Designing a minibinder against a TIGR03067 domain-containing protein

The target was a TIGR03067 domain-containing protein from Hyphomicrobiales.

Target sequence: MKYAAFIAALLIAAPAAAQEIPSLLGTWKGASDGLGKQDGWVTGPVTLVVTEQRGRSFKARITYASPKGGEQNEDLVGTLAPDGASIYLAGDDGIHIAALKGGILDACYLEPGDNDGLAVCSRLQKQP

Starting binder sequence: NLAETERARSKRKVIRRYARNVGMPTDVRVGEEPDPTALGINAWVDDEHLYVRIRVSEGNETKFRLSPEEVERVSDDEFLARLKREVERAQQ

Folding the sequences together gives this model.
């Protein structure tokens, strides 16, 4: 008693809608709050300027004031993840882990170090 | 090119960390010179040198540069020591 049953599975794939890559270009401002092993508790204004974007990748410049004074500036490279919301930036000293939602950019900066590690978060709003 | 070497990147990090630790402004760039009137410890690197300008106030400024050979030869500890001396000179 032998019988063969062929079950053809019909794969119905809906076409995925192409996701538009948002423009990150421009100036983003907010306030930082965090803690460093050497710096102690930190707070202050933050400005992130996205100067060039090609697809998901972009160049940026961050400006912030340390609690000891003095404007600090650094060039960054960044990328928007394929999920359309996760954003990662790399500097020379550390990384930024961020999320974009509703025109708000929530970012945390992590700088590892030899007894001088730093963790700082900010909520940035795009300026007109 | 000089800016992409680990020794030049390491020295740019020394500048940023020192400026932060002493509470001085800093702007460190690849290629483009920062605003020449900006106060603090400012630096840039191009194909020919790593440049450092320290400006404490109008009229109180020092500057120096490292060739590619010097960037390779001078250790980060020696560079930091020189940076400290140049900051002290700018404050006199």
């Amino acid at each position: 008693m032998k019988y063969a049953a062929f079950i053809a599975a019909l794969l119905i794939a809906a076409p995925a809608a192409a996701q538009e890559i948002p423009s990150l270009l421009g100036t983003w401002k907010g306030a930082s709050d965090g803690l460093g092993k050497q710096d102690g508790w930190v707070t202050g204004p933050v400005t992130l300027v996205v100067t060039e974007q090609r697809g998901r990748s972009f160049k940026a410049r961050i400006t912030y004031a340390s609690p000891k004074g003095g404007e600090q500036n650094e060039d960054l490279v960044g990328t928007l993840a394929p999920d359309g919301a996760s954003i990662y930036l790399a500097g020379d000293d550390g990384i930024h882990i961020a999320a974009l939602k509703g025109g708000i950019l929530d970012a945390c900066y992590l700088e590892p170090g030899d007894n001088d590690g730093l963790a700082v978060c900010s909520r940035l709003q795009k300026q007109p | 090119n000089l800016a992409e070497t680990e020794r030049a990147r390491s020295k740019r990090k020394v500048i940023r960390r020192y400026a932060r630790n002493v509470g001085m402004p800093t702007d460190v760039r690849v290629g483009e010179e920062p605003d020449p009137t900006a106060l603090g410890i400012n630096a840039w690197v191009d194909d020919e040198h790593l440049y450092v300008r320290i400006r404490v106030s109008e009229g109180n400024e020092t500057k120096f540069r490292l060739s590619p050979e010097e960037v390779e030869r001078v250790s980060d500890d020696e560079f930091l020591a020189r940076l400290k001396r140049e900051v002290e000179r700018a404050q006199q």

All structures and binding outcomes described here were predicted by computer rather than measured experimentally.

The first candidate carried G23Q, P25F and T26S and was strongly disfavored by the calculation. In the starting binder, loop residues Gly23 and Pro25 lay against the target around Gly70, and Thr26 paired its backbone with target Glu71 and Asn73. No reliable complex emerged, perhaps because the larger loop residues crowded this close approach.

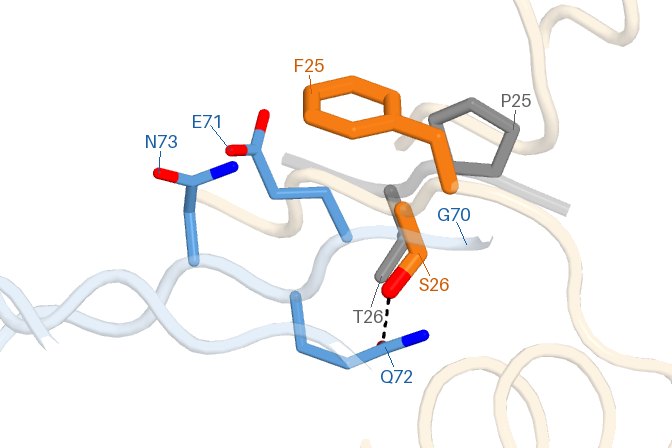
T26S and P25F near target Gly70 to Asn73, with old side chains gray, new ones orange and target residues blue. The close-ups each come from a single predicted structure, whose polar contacts are dashed; the text follows the consensus of the predictions, so the two can differ.

The calculation favored K13R with P25S. In the binder's first helix, Lys13 had merely rested against target Asp93, whereas arginine formed a salt bridge with it and hydrogen-bonded to the Asp92 backbone. Ser25 kept proline's packing and added a hydrogen bond to the target's Glu71 backbone. Either gain could have helped, and this candidate became the template.

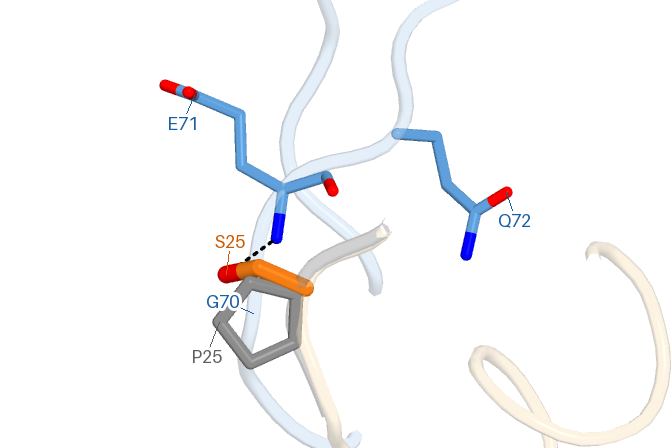
P25S beside target Gly70, Glu71 and Gln72.

D27N and R29E, in the binder's first strand, were disfavored. The salt bridge to target Arg61 passed from position 27 to Glu29, which also sat near the like-charged target Asp75. Binder Thr26 lost a backbone pairing and Arg12 its bridge to target Asp92, so relieving the repulsion between Arg29 and Arg61 apparently came at too high a price.

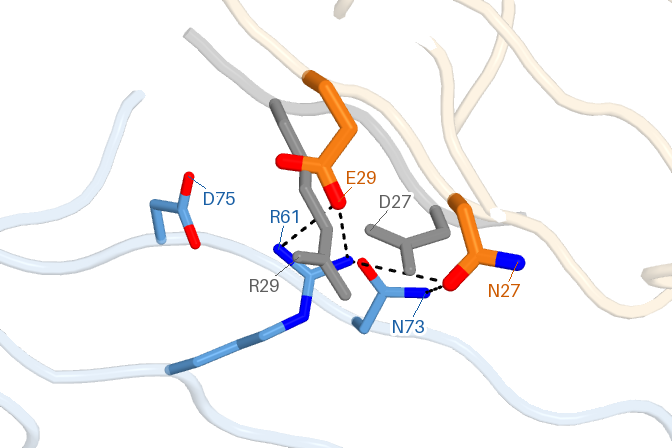
R29E and D27N with target Arg61, Asn73 and Asp75.

Combining R12Q and R16Y gave a strongly disfavored candidate. Both helix arginines had formed salt bridges with target Asp92, and Arg16 also reached Glu74 and Asp93. The binder could no longer be placed with confidence, plausibly because neutral side chains complemented this acidic patch poorly.

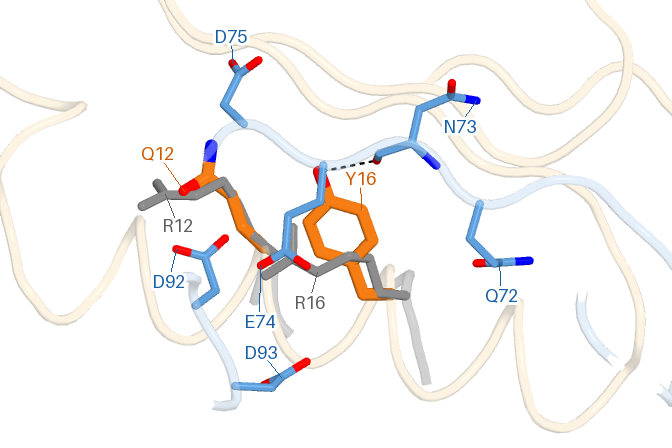
R16Y and R12Q with target Gln72 to Asp75, Asp92 and Asp93.

The set R9H, N21W, V28N and R29K was also heavily disfavored, leaving no dependable binding mode. Binder Arg9 had formed a salt bridge with target Asp92, Arg29 had leaned on Arg61, and the other two residues made only glancing contact. Histidine, shorter and mostly uncharged, may have been a poor partner for Asp92, but no single change could be blamed.

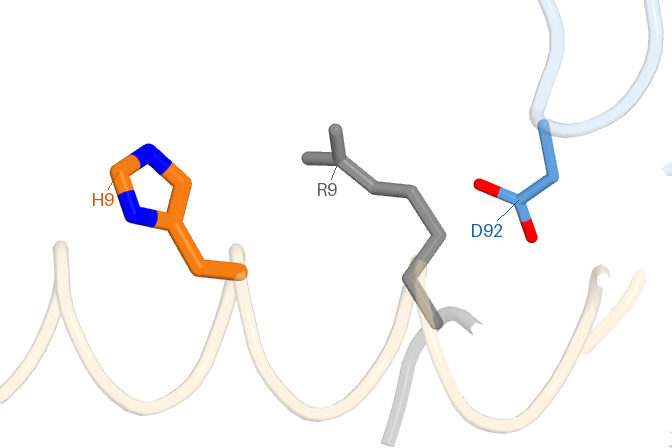
R9H near target Asp92, with the candidate superimposed on the template's pose.

The calculation disfavored T26H with D27T. Binder His26 preserved the backbone pairing, which does not require a particular side chain. Thr27 hydrogen-bonded to target Asn73 but gave up the salt bridge to Arg61, and binder Arg13 lost its bond to the Asp92 backbone. These losses may have outweighed a new bridge from binder Arg29 to target Asp75.

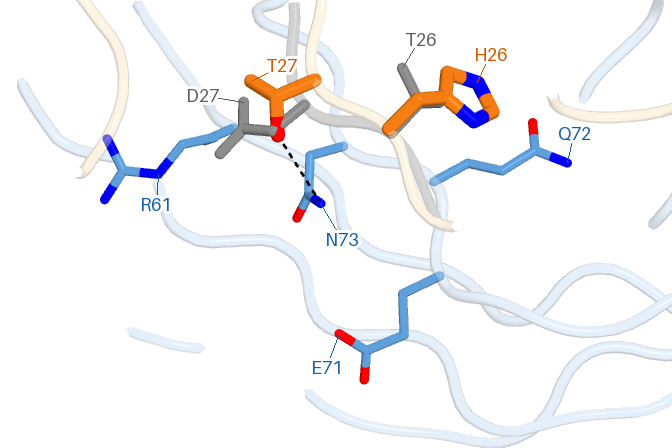
T26H and D27T with target Arg61 and Glu71 to Asn73.

G23V, M24G, R29Y and V30A together were strongly disfavored. Binder Gly23 and Met24 had skimmed the target's Gly69 and Gly70, while Arg29 touched Arg61 and Val30 made a backbone hydrogen bond to Asp75. No convincing complex remained. Glycine allows backbone angles that valine resists, so a distorted binder loop was one possible cause.

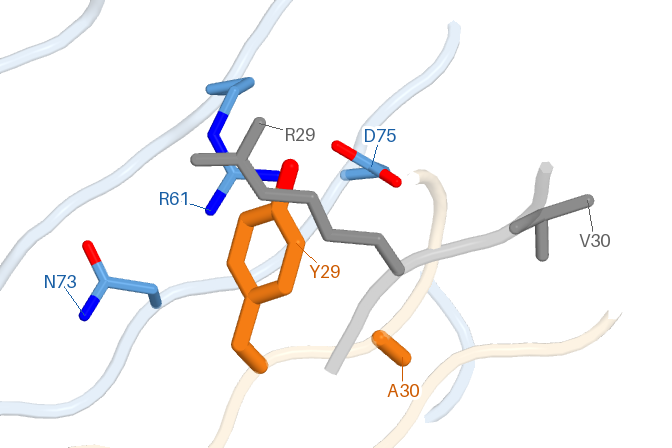
R29Y and V30A near target Arg61, Asn73 and Asp75, with the candidate superimposed on the template's pose.

A candidate bearing R13N, R16A and R20Q was likewise strongly disfavored. The three helix arginines had supplied salt bridges to target Glu74, Asp92, Asp93 and Glu111. Removing so much positive charge at once probably explained why the predicted placement became unreliable.

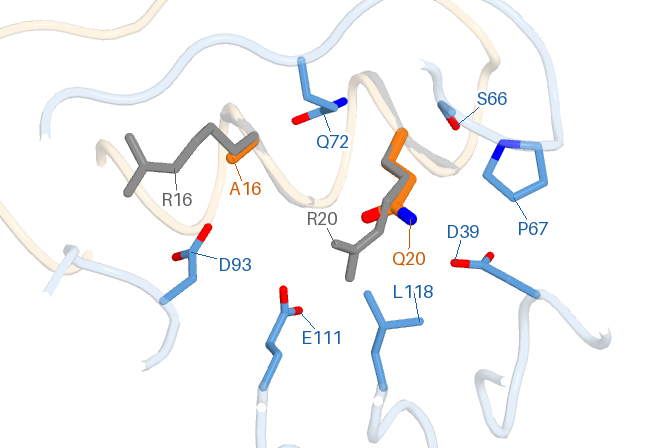
R20Q and R16A near target residues including Asp39, Gln72, Asp93 and Glu111, with the candidate superimposed on the template's pose.

The pair S25P and D27N was disfavored by the calculation. Restoring proline, which has neither a hydroxyl nor a backbone NH, removed the hydrogen bond to target Glu71. Binder Asn27 bonded to target Asn73 but lacked the charge to bridge to Arg61. Both losses were plausible contributors.

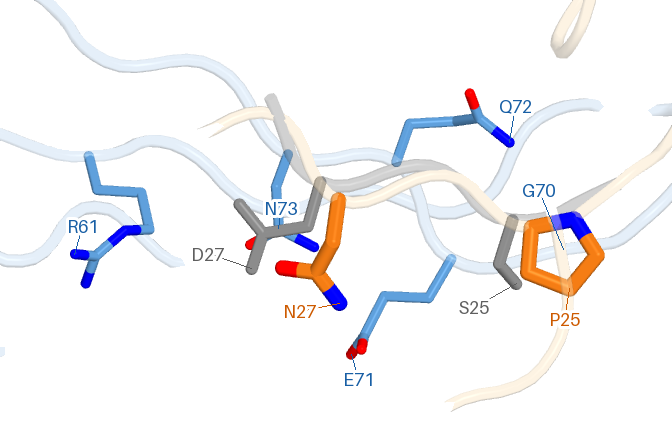
S25P and D27N with target Arg61 and Gly70 to Asn73.

T26S, V28I and R65T were favored and produced the next template. Binder Ser26 retained the backbone pairing and hydrogen-bonded to target Gln72, where threonine had only packed. Ile28, like valine, hardly met the target, and position 65 made no persistent contact. In the helix, Arg17 gained a salt bridge to target Asp93 while Arg13 and Arg16 each lost one. Since T26S had also appeared in the first candidate, serine alone did not guarantee a gain.

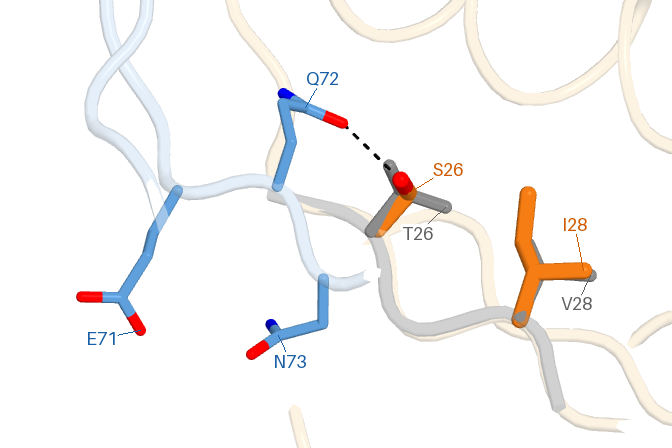
T26S and V28I beside target Glu71, Gln72 and Asn73.

The calculation disfavored the combination of R20Q, D27G, I28V and V30T. Binder Gln20 kept a hydrogen bond to target Tyr64 but lost arginine's packing there and its salt bridge to Glu111. Gly27 gave up packing against target Asn73. New backbone hydrogen bonds from Val28 and Thr30 apparently did not compensate.

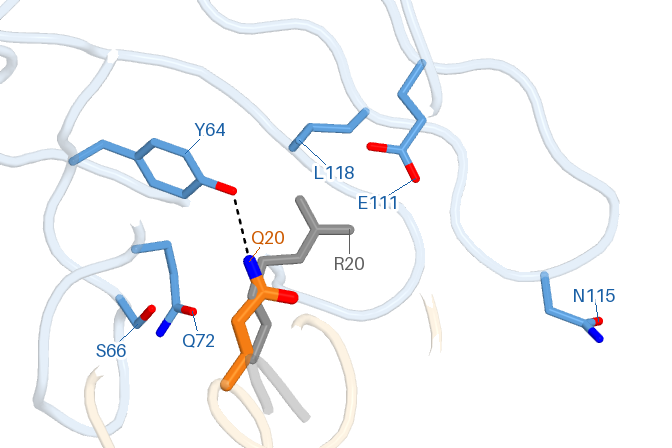
R20Q among target Tyr64, Ser66, Gln72, Glu111, Asn115 and Leu118.

S10R, R16A, R17H and V30S were favored, and the template was updated to include them. Binder Ala16 surrendered salt bridges to target Glu74 and Asp93, and His17 replaced arginine's bridges to Asp93 and Glu111 with hydrogen bonds. Arg10 made no lasting contact. The backbones of binder Ser30 and Ile28 gained bonds to target Asp75 and Arg61, respectively, and Arg20 packed against Ser66. A better overall fit may have mattered more than the lost charges; Arg16, at least, was dispensable here.

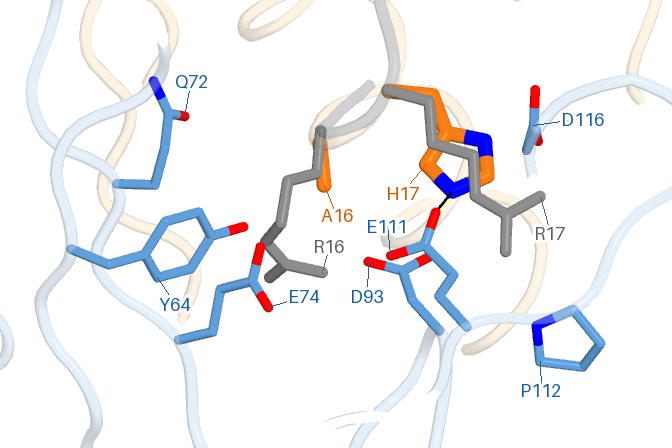
R17H and R16A with target residues including Glu74, Asp93 and Glu111.

R9P with R20E was strongly disfavored by the calculation. Proline, which tends to disrupt helices, lost Arg9's hydrogen bond and packing with target Asp92. Binder Glu20 still touched target Tyr64, Ser66 and Gln72, but exchanged the Glu111 salt bridge for a likely repulsive approach to Glu74.

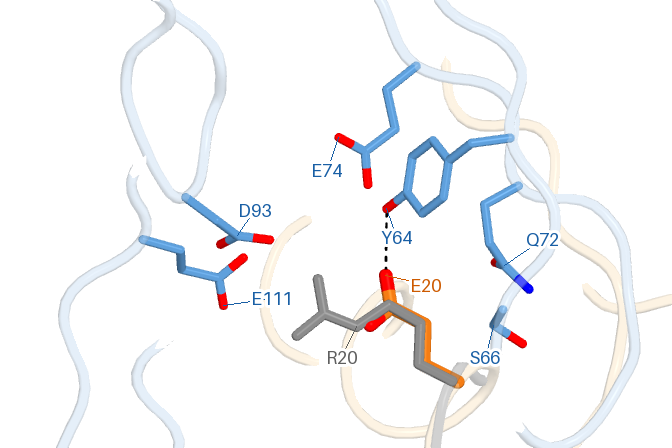
R20E among target Tyr64, Ser66, Gln72, Glu74, Asp93 and Glu111.

Introducing R12N, H17R, I28H and S30N was markedly disfavored. Binder Arg17 formed salt bridges with target Glu111 and Asp116, but the short, neutral Asn12 scarcely reached Asp92. Positions 28 and 30 lost their backbone bonds, and His28 instead met target Glu74 and Asp92, suggesting that the binder strand had shifted.

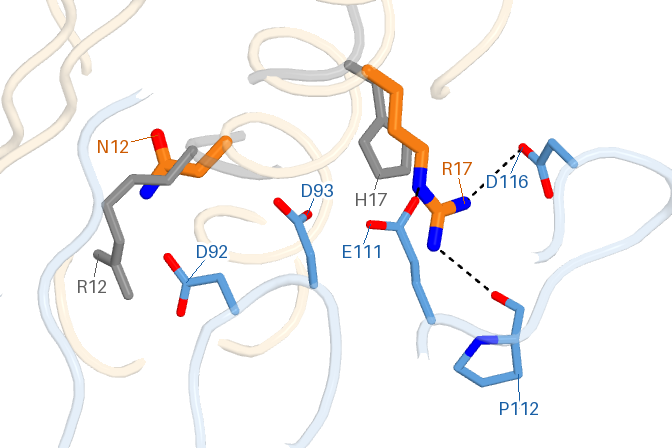
H17R and R12N with target Asp92, Asp93, Glu111, Pro112 and Asp116.

The calculation strongly disfavored R12I with S26K and yielded no trustworthy complex. Isoleucine could not reproduce Arg12's salt bridge to target Asp92, and lysine put a long, charged side chain where binder Ser26 had bonded to target Gln72. Either might have unsettled the interface.

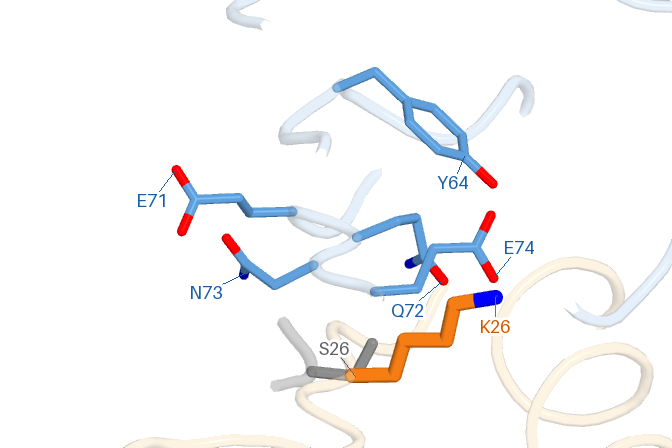
S26K near target Tyr64 and Glu71 to Glu74.

R13S and S25R were favored and carried into the template. Binder Ser13 hydrogen-bonded to target Asp93, against which arginine had by then only packed, although His17 lost its own bond there. Arg25 traded serine's hydrogen bond to the target's Glu71 backbone for a salt bridge with its side chain. In effect, a positive charge moved to where it had a direct partner, which may explain the gain.

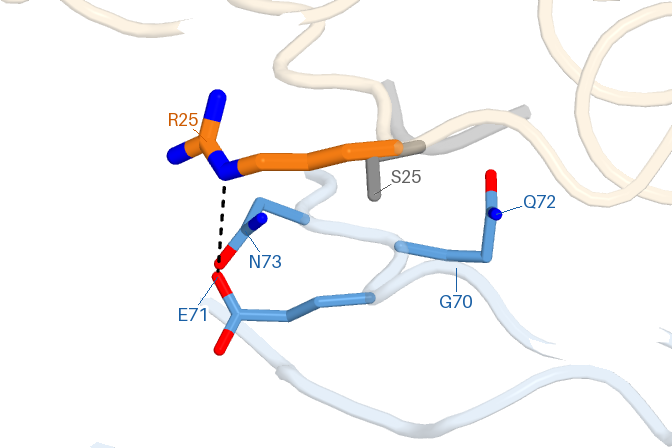
S25R beside target Gly70 to Asn73.

The changes R9Y, R12V, A19Q and G23A were strongly disfavored, and the binder's position became uncertain. Both replaced arginines had engaged target Asp92, while binder Ala19 and Gly23 had grazed target Gln72 and the stretch around Gly69. Lost attraction to Asp92 and added bulk at close quarters were both possible causes.

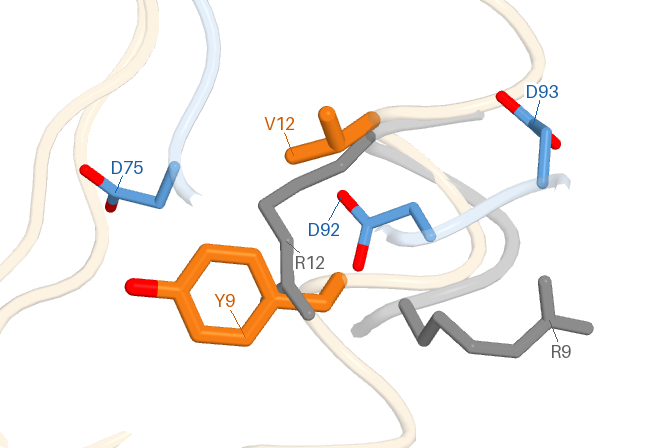
R9Y and R12V near target Asp75, Asp92 and Asp93, with the candidate superimposed on the template's pose.

The best design was the template completed by R13S and S25R. It had a confidently predicted interface and was strongly favored over the starting binder.

Final binder sequence: NLAETERARRKRSVIAHYARNVGMRSDIRSGEEPDPTALGINAWVDDEHLYVRIRVSEGNETKFTLSPEEVERVSDDEFLARLKREVERAQQ

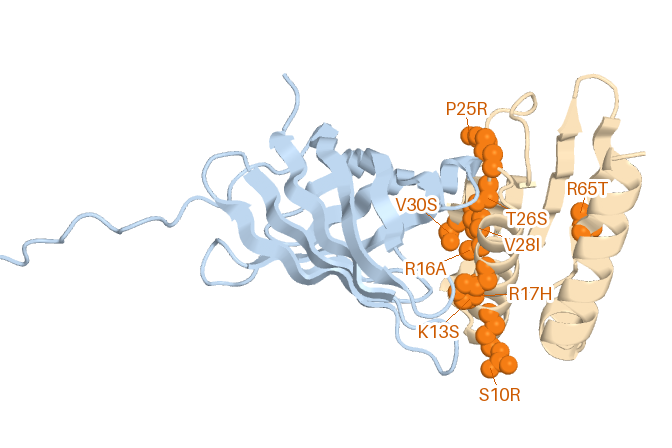
The final complex, with the target pale blue, the binder pale orange and side chains that differ from the start as orange spheres.

Overall, the predictions favored a helix with well-placed positive charges alongside a strand paired to the target's backbone. Because changes always came in groups, each positional preference remained an inference. On the helix, binder Arg9 and Arg12 engaged target Asp92, and Arg20 bridged to Asp39 and Glu111 while packing against Tyr64, Ser66 and Gln72. Not every arginine was needed: alanine served at 16, and hydrogen-bonding serine and histidine at 13 and 17 met target Asp93 and Glu111.

In the binder's loop and strand, the predictions favored glycine at 23, arginine at 25 facing target Glu71, a small hydroxyl side chain at 26 beside Gln72, and aspartate at 27 opposite Arg61. Backbone hydrogen bonds from binder Ser26, Ile28 and Ser30 secured the strand to target Glu71, Asn73 and Asp75. Binder Arg29 stayed despite its proximity to target Arg61, as no candidate replacing it was favored. The calculations argued against removing the positive charge at 9, 12 or 20, enlarging Gly23, neutralizing Asp27 or disturbing the strand pairing.